Researcher: A tryptophan on one of the target's strands lies beneath the binder's fourth helix. What are these two proteins like together? The target is a virulence factor domain-containing protein from Roseobacteraceae: MTEITLLYWRDIPAQVIVGSGRRAAKCVLPARFEAAIDRAAMRSGAKGTDSYLSAWRRGPAPPQQGDAQQIAAALAARLDKDFGPERLATLVDQDGWADRPTEGKGPR

The starting design is an 88-residue minibinder: NELTEEELEEISKVKLSKKKRKLAKEFLKSIKKQLGKKWKKMSKKKRKRFIRDMVKDMAKKPSIRRIRFQVWPDMLYYLEELAESDDD

The predicted pose of the binder on its target:
């Protein structure tokens, strides 16, 4: 029954939100995710405020029942496991995109 | 695109470092630009609440990098909810 929102900068995950409004349970991913987003934004020229903000997106997830904070922590732990240092390094090299088929796709 | 006197006053109600205050202004300018007419259609009360919550959250973070990573994306999500609510 609890709404789940995953926040990404391009394709780099950043935060899990469970619930709605200002009182939603939130779990921020470890610092290496922040560092990866910062580096990808710098490398791709999306460092300006408008460019940086436009790259944030949310991905929905099916609602779940249970304690919102425990759900948020569990999802964050799964993302932490799925996005290891090597995968994050690849994302940074691709300007934050998981699939970079051709030059000129995405903001530059 | 320019910030109004009321918006600047609202930002000043929370003590922020010089760098954080500059960042708050940059964020709000960008938000107003992206929303355009939708920002003006929000009630004055909603706009003040958004700014207050933003600067309070920013004051809690140890760095501008943490603000850009944690506060800004959260406030973008919150803004969508706030702008869609009808309270007129």

Modeller: That helix crosses target Trp56 and its neighbours, while the second helix meets target Thr49, Asp50 and Leu53. All structures and binding effects here are computed and await experimental testing. Each variant alters the best binder so far, the incumbent, and is compared with it.

Researcher: What does L23Y do? Binder Leu23, in the second helix, has no lasting target contact.

Modeller: Predicted affinity is essentially unchanged, so leucine stays. Tyrosine doesn't engage the target either.

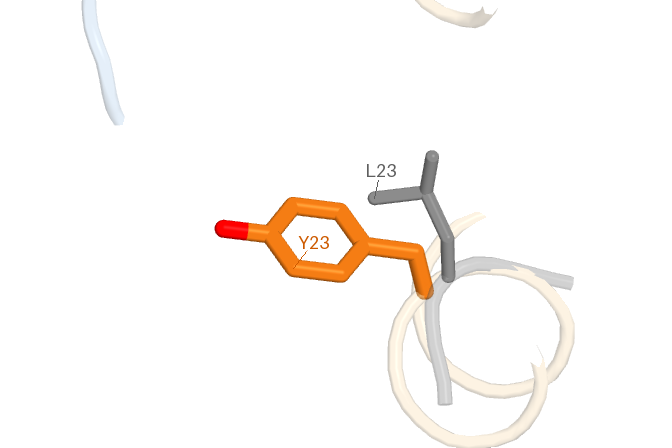
L23Y, with the old side chain gray and the new orange; target residues, blue in close-ups, are too distant to appear. These views use one predicted model apiece and draw its polar contacts as dashes; the description keeps to bonds found in a majority of the models.

Researcher: And F69K+D74Q, in the fourth helix? Phe69 nestles among target Ala14, Val28, Phe33, Glu34, Ile37 and Trp56, while Asp74 pairs with target Arg22 and Lys26.

Modeller: A predicted gain, making this the incumbent. Lys69 lies against target Glu34 and forms a salt bridge with Asp38. Gln74 hydrogen-bonds to target Gln15 and still touches Lys26. Either new polar pairing could be responsible.

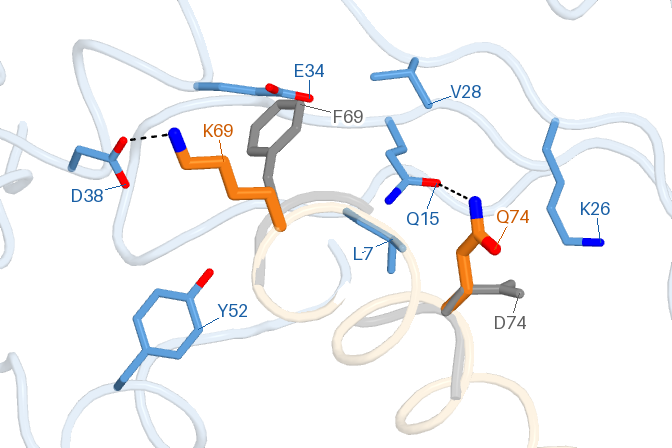
F69K+D74Q near target Gln15, Lys26, Glu34 and Asp38.

Researcher: In F27P+Y77Q, the second helix's Phe27 rests on target Leu53, and the fourth's Tyr77 on target Thr5, Ile17 and Arg58. What happens?

Modeller: Predicted affinity decreases sharply, and the binder cannot be placed reliably. Proline may disrupt its helix, and glutamine lacks an aromatic face, but their effects aren't separable.

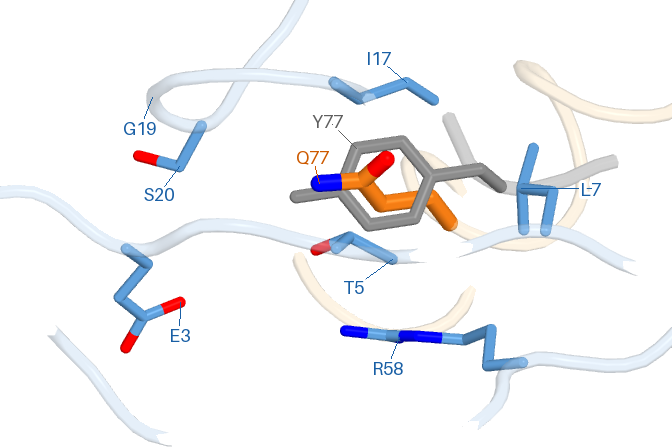
Y77Q near target Thr5, Ile17 and Arg58.

Researcher: What about R68M+E80R, in the fourth helix? Arg68 contacts target Tyr52, including through a backbone hydrogen bond, and Glu80 pairs with target Arg58.

Modeller: It scores far below the incumbent, without a trustworthy bound structure. Repulsion between the new arginine and target Arg58 is one possible cause.

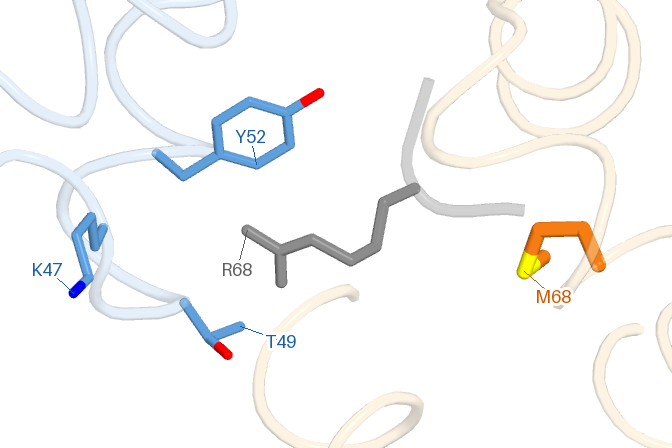
R68M overlaid on the earlier pose, near target Lys47, Thr49 and Tyr52.

Researcher: P73A+Y77W changes the fourth-helix proline touching target Trp56 and the tyrosine over target Ile17.

Modeller: That gives a large predicted loss and an uncertain binding geometry, so contacts can't say which change is responsible.

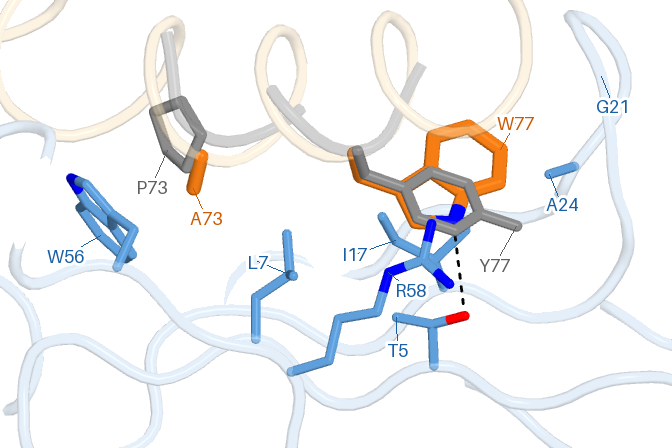
P73A+Y77W near target Thr5, Ile17 and Trp56.

Researcher: How does Q74S fare, replacing the glutamine bonded to target Gln15?

Modeller: It comes out behind in the prediction. Serine only grazes target Leu7, Gln15 and Lys26, and is probably too short for that bond.

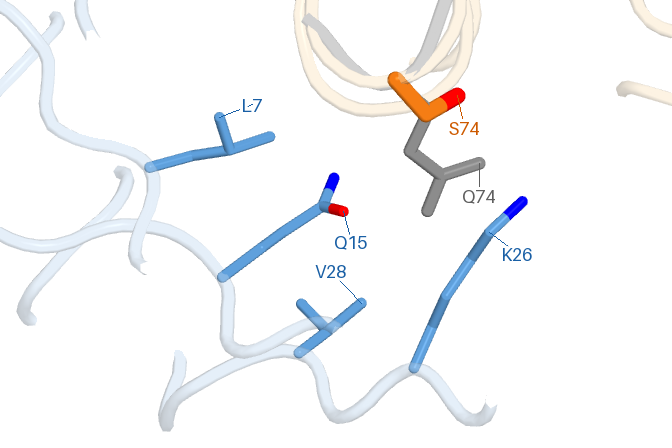
Q74S near target Leu7, Gln15 and Lys26.

Researcher: And L76Q, where the fourth helix's leucine leans on target Trp56?

Modeller: Predicted affinity decreases steeply, with no dependable placement. The target's indole ring likely needs a nonpolar neighbour here.

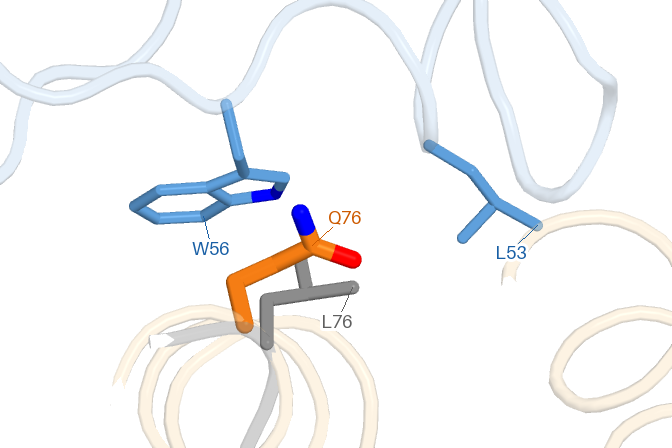
L76Q near target Leu53 and Trp56.

Researcher: Y77R+Y78F alters adjacent tyrosines, one over target Thr5, Ile17 and Arg58, the other against target Arg22.

Modeller: The pair falls far behind in the prediction, and its position is unresolved. Arginine near target Arg58 may be unfavorable, though Tyr78's lost hydroxyl could also matter.

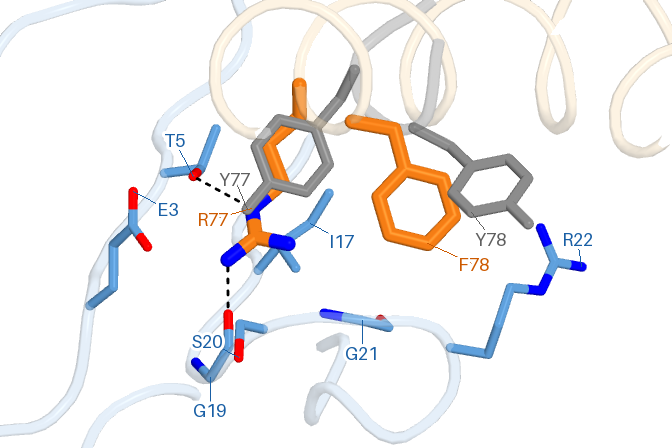
Y77R+Y78F near target Thr5, Ile17 and Arg22.

Researcher: What of F27D, at the ring touching target Leu53?

Modeller: A large predicted loss. Asp27 still touches target Leu53 and hydrogen-bonds to Thr49, but binder Gln70 loses its contacts with target Gln15 and Val28. A hydrogen bond probably cannot repay putting a charge against leucine.

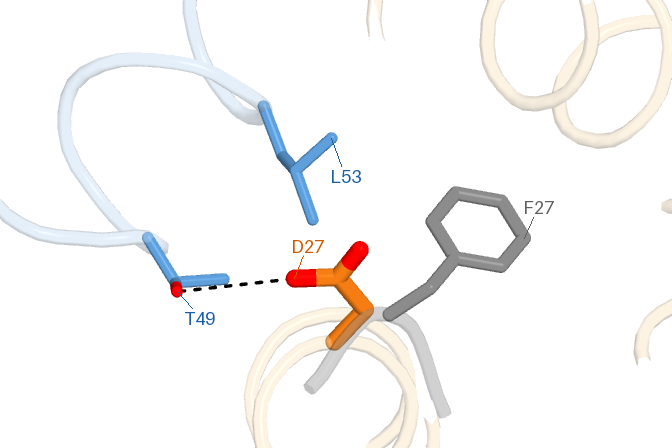
F27D near target Thr49 and Leu53.

Researcher: And Y77W alone, at the tyrosine contacting target Thr5, Ile17 and Arg58?

Modeller: Predicted affinity increases, and this becomes the incumbent. Trp77 hydrogen-bonds to target Thr5 and covers Ile17, Ser20, Gly21 and Ala24, so the broader ring seems to suit this strand-and-loop surface. That implicates P73A in the earlier paired loss.

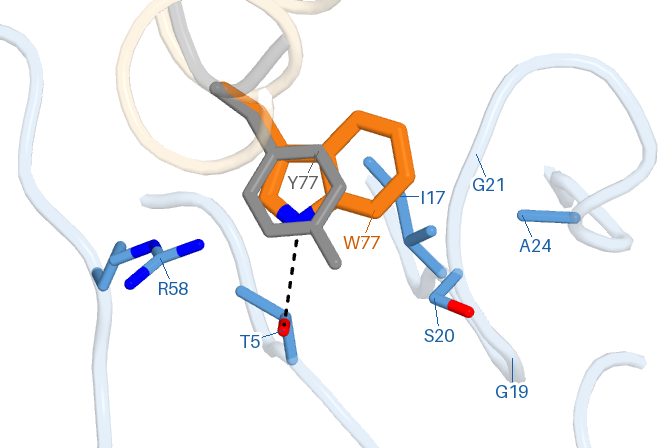
Y77W near target Thr5, Ile17, Ser20, Gly21 and Ala24.

Researcher: Q74F puts a ring where glutamine meets target Gln15 and Lys26.

Modeller: It scores below the incumbent. Phe74 touches target Ile17 and Lys26, which apparently doesn't compensate for losing the hydrogen bond to Gln15.

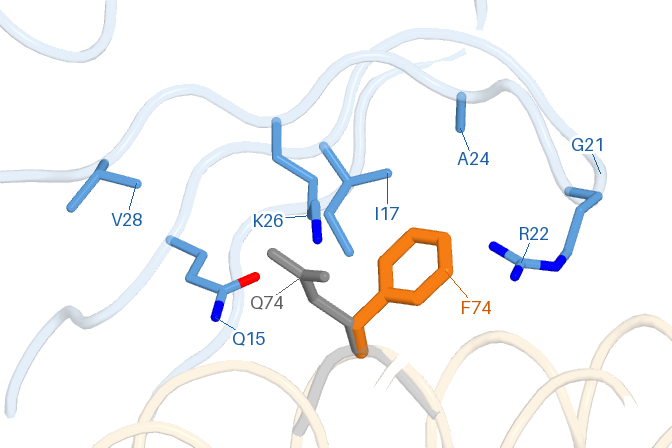
Q74F near target Gln15, Ile17 and Lys26.

Researcher: K69F restores phenylalanine where lysine contacts target Glu34 and Asp38. How does it compare?

Modeller: The prediction is about level, so lysine stays. Phe69 regains target Ala14, Val28, Phe33 and Ile37, seemingly an even trade for the salt bridge. This suggests D74Q drove their joint gain, although the background now includes Trp77.

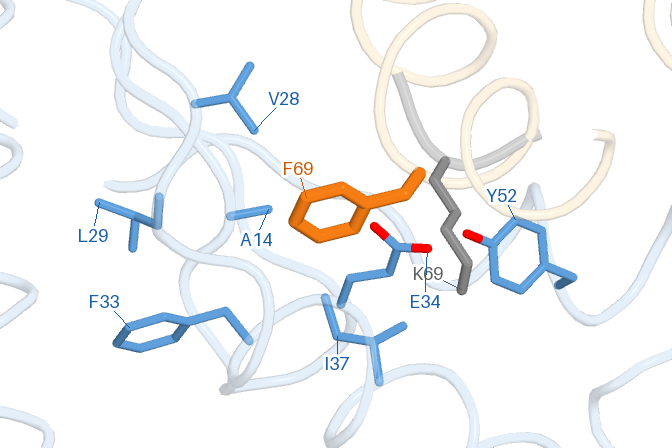
K69F near target Ala14, Val28, Phe33, Glu34 and Ile37.

Researcher: What about Q70V+P73R? In the fourth helix, Gln70 touches target Val28 and hydrogen-bonds to Glu34 and, through backbone, Gln15. Pro73 sits on target Trp56.

Modeller: The predicted loss is large, with no reliable complex. A long, charged arginine may fit poorly in proline's place, but this variant doesn't isolate it.

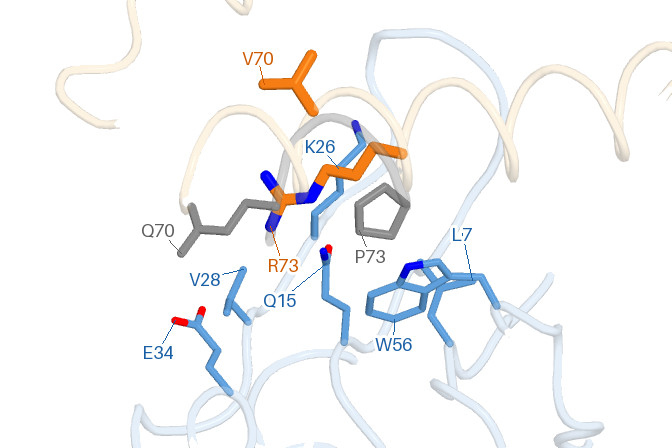
Q70V+P73R overlaid on the earlier pose, near target Gln15, Val28 and Trp56.

Researcher: And Q74L, with leucine replacing the amide beside target Gln15 and Lys26?

Modeller: It scores far below the incumbent. Leu74 contacts target Ile17 and Lys26, while binder positions 70 and 74 both lose their bonds to target Gln15. Those bonds likely matter, though the contacts don't fully explain why leucine fares worse than phenylalanine.

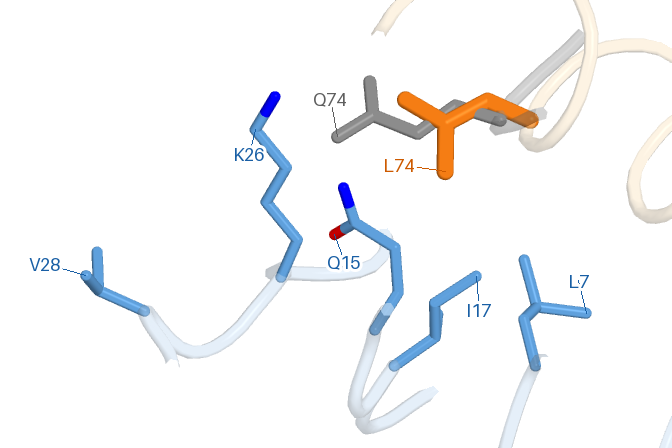
Q74L near target Gln15, Ile17 and Lys26.

Researcher: F27M+W72I replaces two rings: Phe27 on target Leu53, and the fourth helix's Trp72 across target Thr49, Tyr52 and Leu53.

Modeller: Predicted affinity decreases. Met27 merely brushes target Thr49 and Leu53, and Ile72 keeps target Tyr52 and Leu53 but misses Thr49. Thinner coverage of this target helix is a plausible cause.

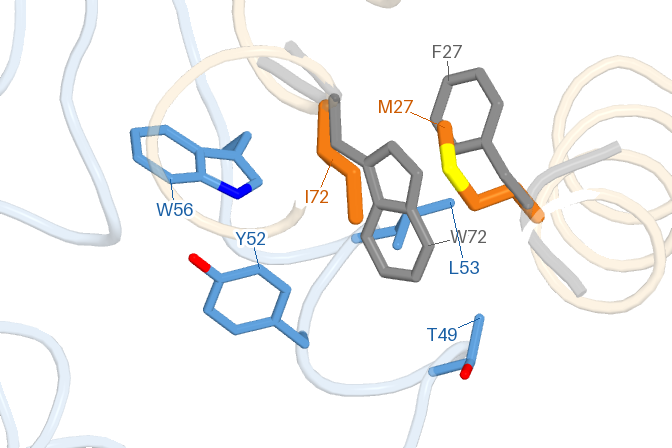
F27M+W72I near target Thr49, Tyr52 and Leu53.

Researcher: How about D53N+L76E? Binder Asp53, in the third helix, pairs with target Arg22, and Leu76 touches target Trp56.

Modeller: It comes out far behind in the prediction, lacking a credible pose. A polar residue at 76 would fit the L76Q result, but removing Asp53's charge may contribute.

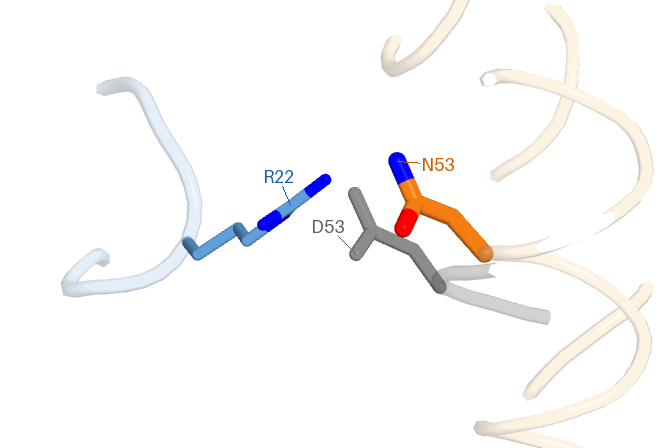
D53N near target Arg22.

Researcher: And R65N+W72I? The fourth helix's Arg65 now pairs with target Asp38, while Trp72 spans target Thr49, Tyr52 and Leu53.

Modeller: A predicted loss. Asn65 has no lasting contact, and Ile72 retains only target Leu53. Both W72I variants trail, suggesting the large ring helps, though neither tests it alone.

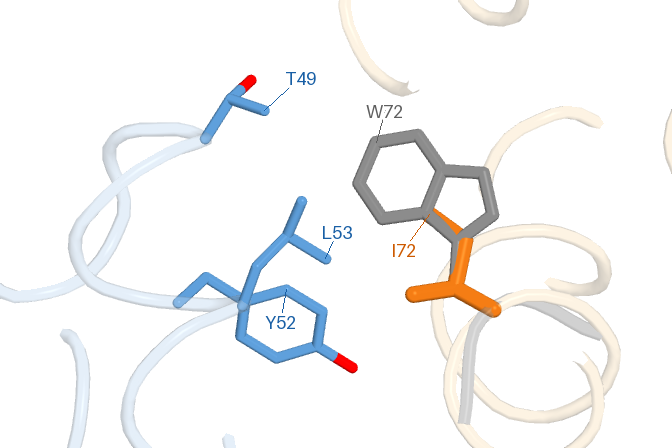
W72I near target Thr49, Tyr52 and Leu53.

Researcher: What does L35Y+Q70V do? Leu35, in the second helix, has no stable target contact, and Gln70 meets target Gln15, Val28 and Glu34.

Modeller: It comes out ahead in the prediction, and both changes are kept. Val70 preserves the backbone bond to target Gln15 and the contact with Val28, giving up the bond to Glu34. Tyr35 stays off the target. Elsewhere, binder Trp77 loses its bond to target Thr5, and binder Glu80 its bridge to target Arg58. Valine may suit its nonpolar neighbour, but the contacts don't clearly explain the gain, and neither change is isolated. P73R now looks the likelier cause of the Q70V+P73R loss.

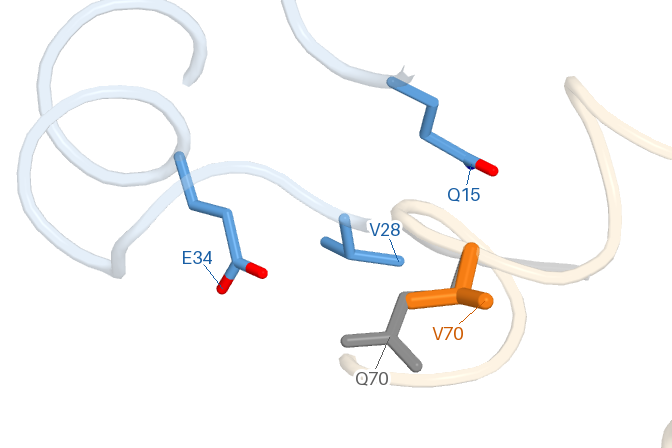
Q70V near target Gln15, Val28 and Glu34.

Researcher: Which design is best overall?

Modeller: That one, carrying L35Y+F69K+Q70V+D74Q+Y77W. It scores far above the start, with a confidently predicted interface: NELTEEELEEISKVKLSKKKRKLAKEFLKSIKKQYGKKWKKMSKKKRKRFIRDMVKDMAKKPSIRRIRKVVWPQMLWYLEELAESDDD

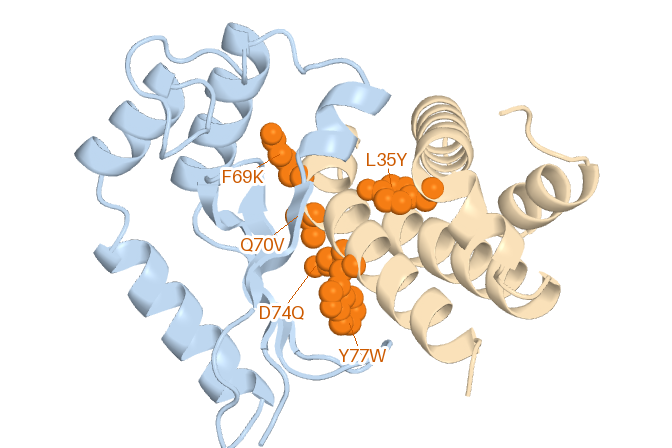
The final complex, target pale blue and binder pale orange, with side chains that differ from the start as orange spheres.

Researcher: So what does this target want from a binder?

Modeller: The predictions favor a nonpolar face on the fourth helix: Pro73 and Leu76 against target Trp56, tryptophan at 77 over target Ile17 and the adjoining loop, and probably Trp72, which joins the second helix's Phe27 on target Leu53. At binder position 74 they favor glutamine, apparently for its reach and hydrogen bond to target Gln15. Valine fits at 70, keeping the backbone bond, and 69 accepts lysine or phenylalanine. Around this core, basic binder residues meet target Glu34, Asp38 and Asp50, and acidic ones meet target Arg22 and Arg58.

They disfavor polar replacements for Leu76, aspartate at 27, short or hydrophobic residues at 74 and, judging from paired changes, replacing Pro73.